# Reading the interface between a minibinder and PilT

The starting design is a 68-residue minibinder with three helices, modelled against the bacterial twitching motility protein PilT, or possibly one domain of it.

Target sequence: MNRVLVDAGPLVAILSERDVCHRLCLRTLESLSGSPFSCWPVITEAAWLLRAYPGVVSLLLRRVSEGIPAMFPLSSLEARPIADLLKKYESMRPQLADASLVHLADRESIDTIFTLDRRDFSVYRSARNRRFRLIPDLP

Starting binder sequence: GVERARRDLEQAARNVVRSTLRDGEPTPRDAVDYHNANKAYARAIGDRDRARREAEEMLREAHEELSQ

Predicted starting complex, target first:
Amino acid sequence: MNRVLVDAGPLVAILSERDVCHRLCLRTLESLSGSPFSCWPVITEAAWLLRAYPGVVSLLLRRVSEGIPAMFPLSSLEARPIADLLKKYESMRPQLADASLVHLADRESIDTIFTLDRRDFSVYRSARNRRFRLIPDLP
Amino acid sequence: GVERARRDLEQAARNVVRSTLRDGEPTPRDAVDYHNANKAYARAIGDRDRARREAEEMLREAHEELSQ
Repeated sequence: MNRVLVDAGPLVAILSERDVCHRLCLRTLESLSGSPFSCWPVITEAAWLLRAYPGVVSLLLRRVSEGIPAMFPLSSLEARPIADLLKKYESMRPQLADASLVHLADRESIDTIFTLDRRDFSVYRSARNRRFRLIPDLP
Repeated sequence: GVERARRDLEQAARNVVRSTLRDGEPTPRDAVDYHNANKAYARAIGDRDRARREAEEMLREAHEELSQ
């Protein structure tokens, strides 16, 4: 089973029926054989994007408590590798969440990222200088 | 700039509406293009506001220096 990391965009889209990407991200989520993985920087970004909608941040956190997404921990020991990624890609002005996901992809040997930001994520590389597979695929 | 990002977002919105009226939902390409145009527009607005604040700070600093 191939594990997948998920970005804030799909999480927001899944929780909002009015999001233009809602159905696309629901279908993509349903196509996975297990829960996608994420981390608290991504959840914080998703919560910020949802802040104007009463009760939706609480719903996001309930889904996290239920394991969708499943959560990878990040300790203070990982701050330097993440900061190095922010520096490496600084011309793109990456968010902390982006760098956290690239770091986790390397740490956990995950090559697939569920994101709507294909342009940005097509630039990032693994520690072995490989491209990430991005879902949803766009024909 | 802000003007280009606005125009790109308007076009992406039109594309989403066209495919939605045709198919009952936007195509995956149109949906993702709208998402990214919206993000680019939000970023451009933030850059414009930040530049404006930085210019105002420079003016304040010059005023303080030359008024001593």

Helix 2 of the binder supplies most of the contacts, running from the target's Val20, Cys21 and Leu24 past Leu138 to Leu116, Asp117 and Asp120. Helix 1 also reaches the target's Val20, and the loop between these helices meets its Arg23 and Arg27. All structures and outcomes described here come from computation, and none has been measured.

Each mutant is made from, and compared with, the best design so far, called the template. Replacements are always in the binder.

## Helix 2 and the loop leading into it

V32G removes the side chain of Val32, which rests against the target's Leu138. Set against the template, this mutant is predicted to bind far more weakly. It cannot be placed reliably on the target. Glycine offers no side chain to the leucine and tends to destabilize helices, so both packing and fold may suffer.

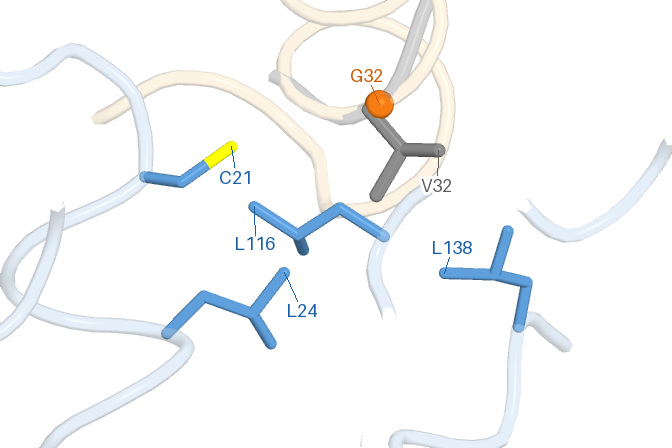
V32G laid onto the template's pose near Cys21, Leu24, Leu116 and Leu138, with the old side chain in gray, the new in orange and target residues in blue. Dashes in these pictures mark polar contacts in a single prediction; the text counts only contacts that most of the models share.

E25S shortens the loop residue Glu25, which lies along the target's Arg23 and forms a salt bridge with its Arg27. The mutant shows a loss of predicted affinity. Its position on the target is uncertain, but serine plausibly lacks both the reach and the charge to engage these arginines.

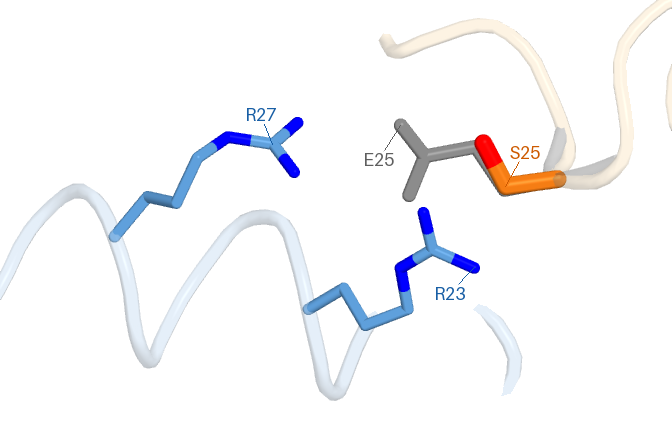
E25S beside the target's Arg23 and Arg27.

Y34Q replaces Tyr34, whose side chain covers the target's Val20. It leaves the binder's modelled hold much looser. No dependable binding arrangement emerges. A flexible, polar glutamine is probably a poor substitute for a broad ring against a nonpolar side chain.

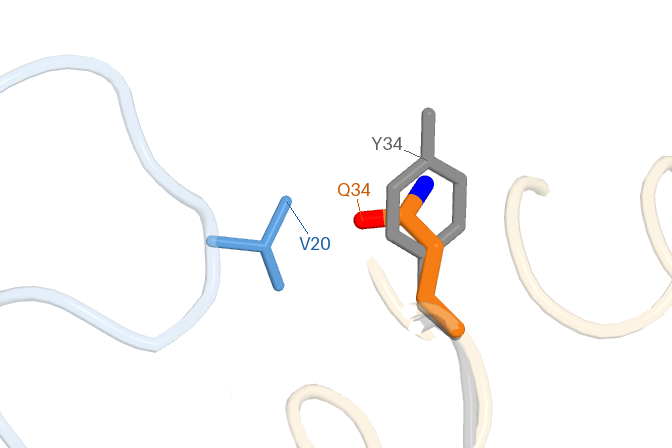
Y34Q laid onto the template's pose, with the target's Val20.

V32F puts an aromatic ring where Val32 meets the target's Leu138. The computed verdict is that it destabilizes binding. Phe32 keeps that contact and also reaches the target's Leu24, Leu116, Arg118 and Pro136. Contacts shift elsewhere too: the binder gains salt bridges to Asp120 and Arg51, but loses one to Arg93, along with Asn36's hydrogen bond to the target backbone. The ring may be bulky enough to reseat the binder, so a wider contact need not be a better fit.

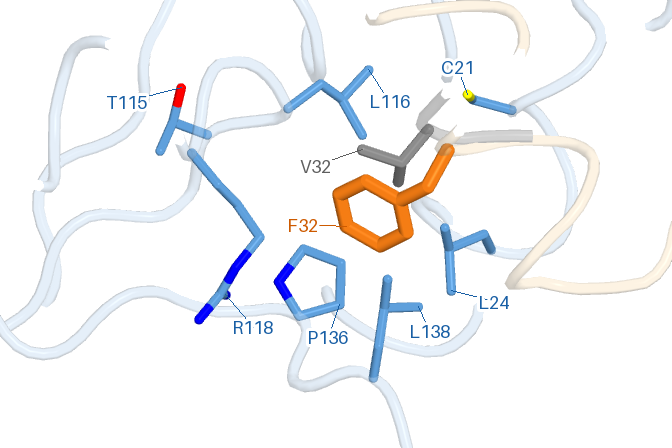
V32F among the target's Cys21, Leu24, Thr115, Leu116, Arg118, Pro136 and Leu138.

Y34N exchanges the tyrosine over the target's Val20 for a short amide. Predicted binding is greatly diminished. As with glutamine, the model settles on no reliable complex, suggesting that this position needs the ring's size or nonpolar surface.

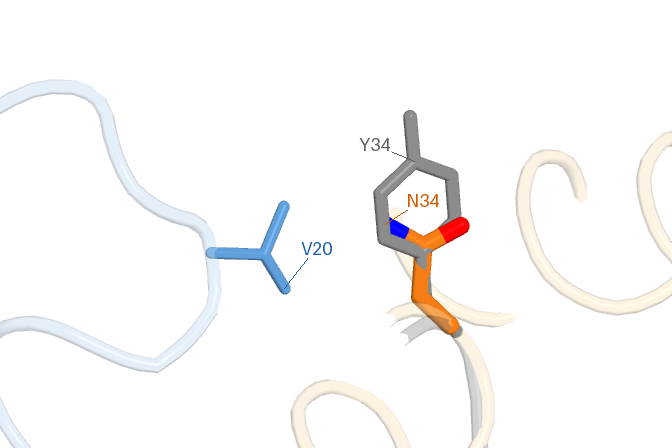
Y34N laid onto the template's pose, with the target's Val20.

N36L replaces Asn36, which hydrogen-bonds to the backbone of the target's Leu116. The mutant's predicted binding is about the same as the template's. Leucine cannot make that bond and leans on the target's Asp117 instead. This contact, or leucine's preference for helices, may offset the loss. The starting design remains the template.

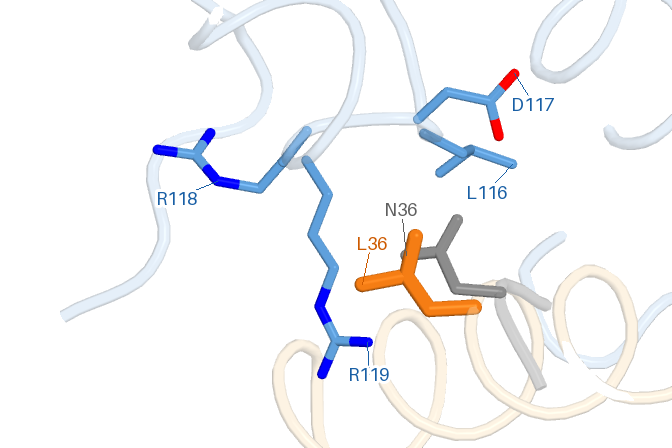
N36L near the target's Leu116, Asp117, Arg118 and Arg119.

## The start of helix 1

V2A trims Val2, which has no consistent contact with the target. In comparison to the template, the mutant shows a large gain in predicted affinity. Ala2 makes no steady contact either, yet distant interactions change. The binder's Arg43 forms a salt bridge with the target's Asp120, and its Arg48 settles against the target's Trp48 and Leu49. Near the target's Arg93, a salt bridge from Asp47 and an unfavorable approach by Arg50 both disappear.

Alanine suits helices better than valine and may steady the fold, but the contacts do not explain how the effect travels so far. V2A is carried forward in the new template.

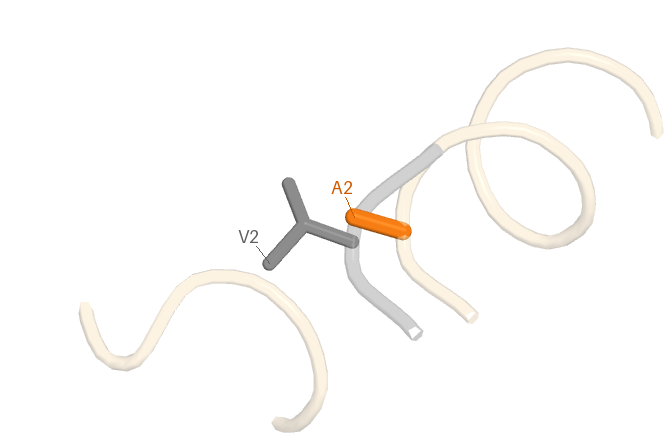
V2A, with no target residue close enough to be drawn.

## The loop and both ends of helix 2

P26E places an acid at Pro26, a loop residue that only grazes the target's Val20. The modelled hold becomes looser. Glu26 forms a salt bridge with the target's Arg23, but the template's hydrogen bond between that arginine and the backbone of the binder's Gly24 is lost. The new charge pair may not repay the loss of proline's rigidity.

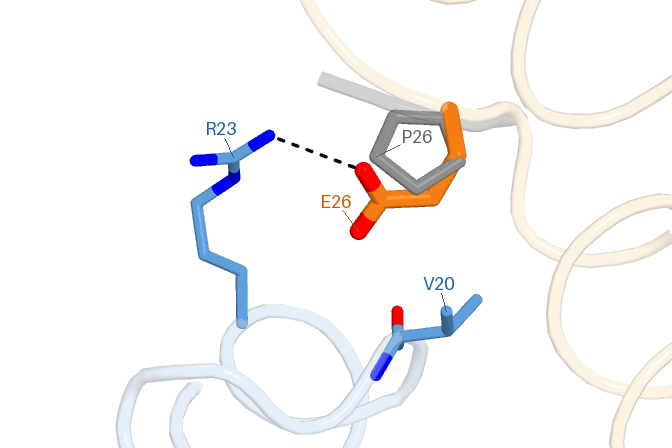
P26E with the target's Val20 and Arg23.

P26N puts a neutral amide at the same lightly touching proline. The prediction classes it as destabilizing for binding. Asn26 hydrogen-bonds to the backbone of the target's Val20, while the Gly24 bond again disappears. Once more, a new polar contact seems to come at the expense of loop shape.

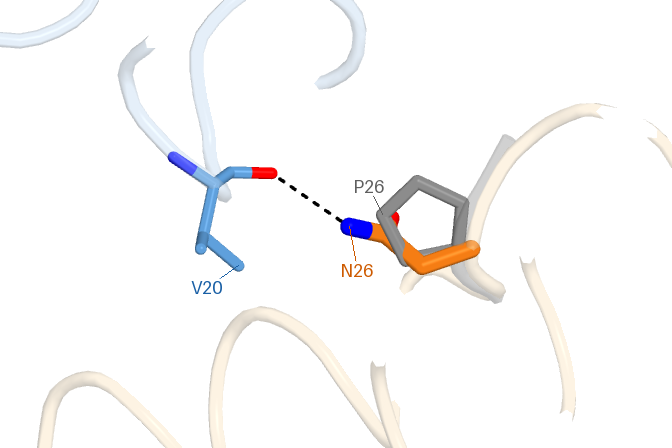
P26N with the target's Val20.

P26S brings a small hydroxyl side chain to this spot beside the target's Val20. Computed binding is diminished. Serine makes as little contact as proline did, and the binder's Ala31 loses touch with the target's Cys21. All three replacements fit the inference that proline's ring constrains the backbone and so positions its neighbors.

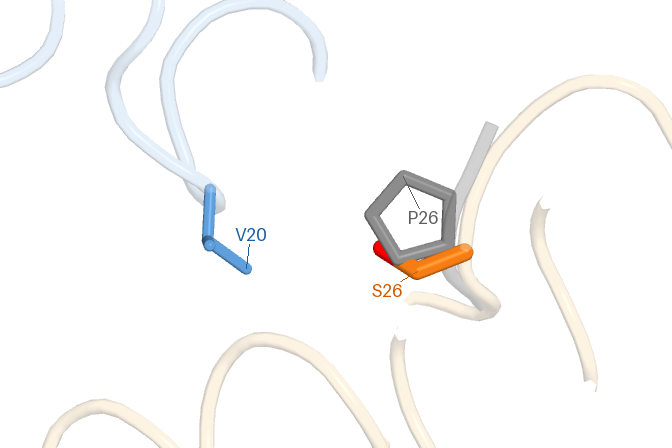
P26S with the target's Val20.

P28I replaces Pro28, which sits against the target's Leu24 at the start of helix 2. Its predicted binding is far inferior to the template's. Ile28 keeps Leu24 and adds the target's Pro139, but the binder's Ala31 comes away from Val20 and Cys21, and its Arg48 from Trp48. The branched side chain may prop the helix off the surface.

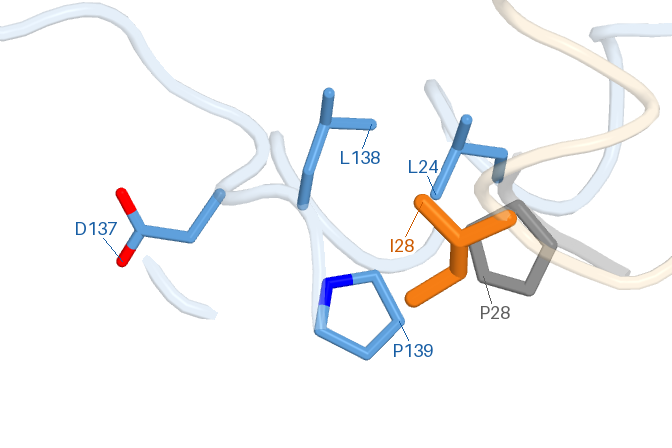
P28I among the target's Leu24, Asp137, Leu138 and Pro139.

R43H alters the far end of helix 2, where Arg43 pairs with the target's Asp120. The mutant shows a drop in predicted affinity. The salt bridge is gone, and His43 merely brushes the target's Arg93. Histidine is shorter and mostly uncharged at neutral pH, which probably makes it a poor partner for the aspartate.

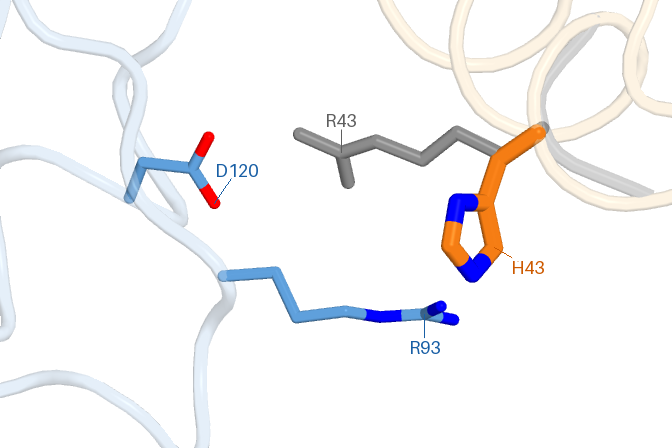
R43H with the target's Arg93 and Asp120.

E25Q removes the charge from Glu25, which in this template forms salt bridges with both Arg23 and Arg27 of the target. It leaves the computed hold looser. Gln25 still lies along Arg23 and hydrogen-bonds to it, but the salt bridges and the Gly24 backbone bond are lost. Since glutamine preserves the length, this result and the serine one point to the negative charge as important.

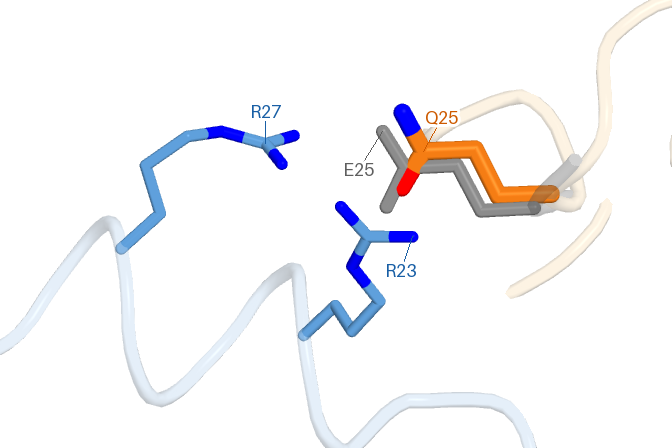
E25Q beside the target's Arg23 and Arg27.

## Helices 1 and 2 against the target

V16F enlarges Val16, the helix 1 residue that touches the target's Val20. It is predicted to be strongly destabilizing for binding. Phe16 still touches Val20, but the binder's Ala31 no longer does. The Gly24 hydrogen bond and Glu25's close packing with the target's Arg23 also go. The ring probably crowds this corner and displaces the loop.

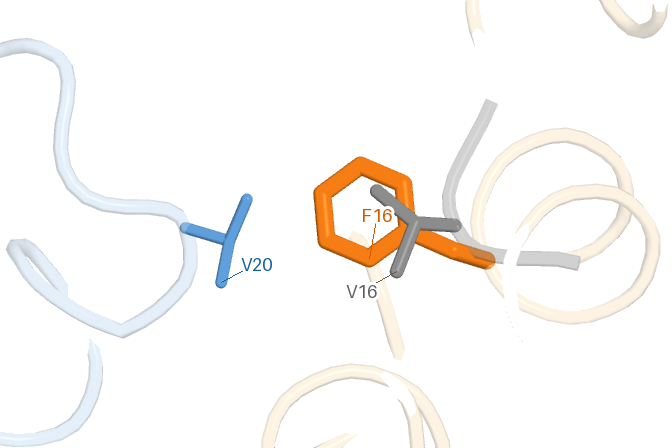
V16F with the target's Val20.

V16Q puts a longer, polar side chain at the same contact with the target's Val20. Modelled binding is sharply diminished. Gln16 retains the contact, yet the Gly24 bond is lost again. Both results suggest that the space suits a compact, nonpolar residue.

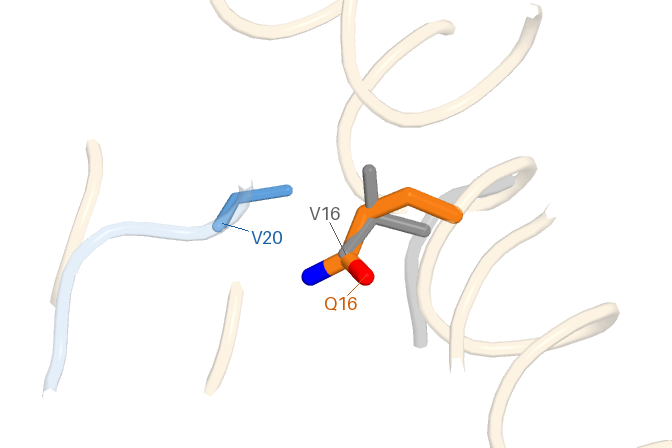
V16Q with the target's Val20.

H35Y replaces His35, which lies against the target's Leu116 and hydrogen-bonds to its Asp117. Set against the template, the mutant's predicted binding is superior. Tyr35 gives up the hydrogen bond but fits against Leu116, Asp117 and the target's Gly9. The binder also loses the salt bridges from Glu25 to Arg23 and from Lys39 to Asp120. Glycine leaves room at a protein surface, and filling it with a larger ring may outweigh these losses. H35Y is carried forward.

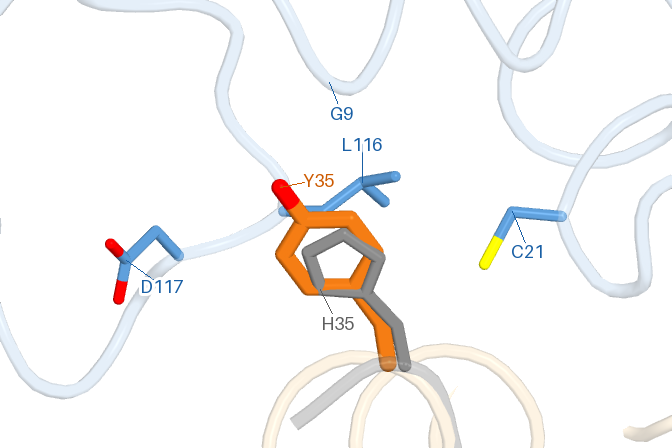
H35Y among the target's Gly9, Cys21, Leu116 and Asp117.

## The resulting design

The best design overall is V2A/H35Y. It is predicted to bind far better than the starting design, and its interface is modelled with confidence.

Final binder sequence: GAERARRDLEQAARNVVRSTLRDGEPTPRDAVDYYNANKAYARAIGDRDRARREAEEMLREAHEELSQ

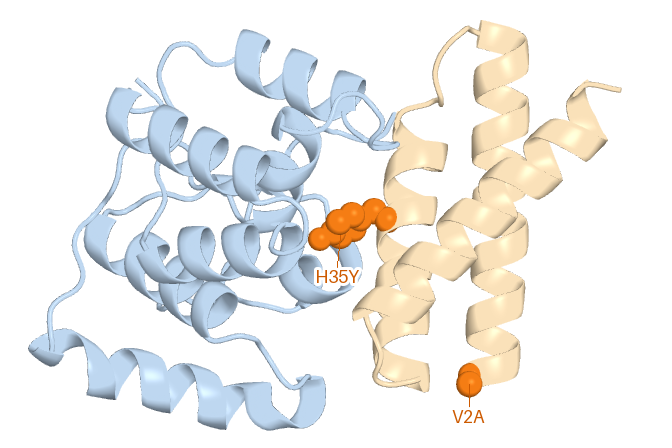
The whole final complex, with the target in pale blue, the binder in pale orange and the side chains that differ from the start as orange spheres.

## What PilT wants from a binder

The predictions favor a close nonpolar fit around the target's Val20, Cys21 and Leu24, supplied by the binder's compact Val16, Pro28 and Ala31 and its aromatic Tyr34. Position 32 does best with a medium-sized valine against the target's Leu138. Position 35 has room for tyrosine, which reaches toward the target's Gly9, while position 36 accepts either asparagine or leucine.

Around this core, the predictions favor complementary charges: an acid at binder position 25 for the target's Arg27, and arginine at 43 for its Asp120. The binder's Lys39 and Asp49 also pair with the target's Asp117 and Arg51, though neither was varied. Away from direct contact, alanine is preferred at position 2, and proline at 26 appears to keep the loop in shape.

The changes to avoid, by these predictions, are extra bulk at 16, 28 or 32, glycine at 32, amides at 16 or 34, loss of charge at 25 or 43, and replacement of Pro26. A new contact should always be weighed against the ones it displaces.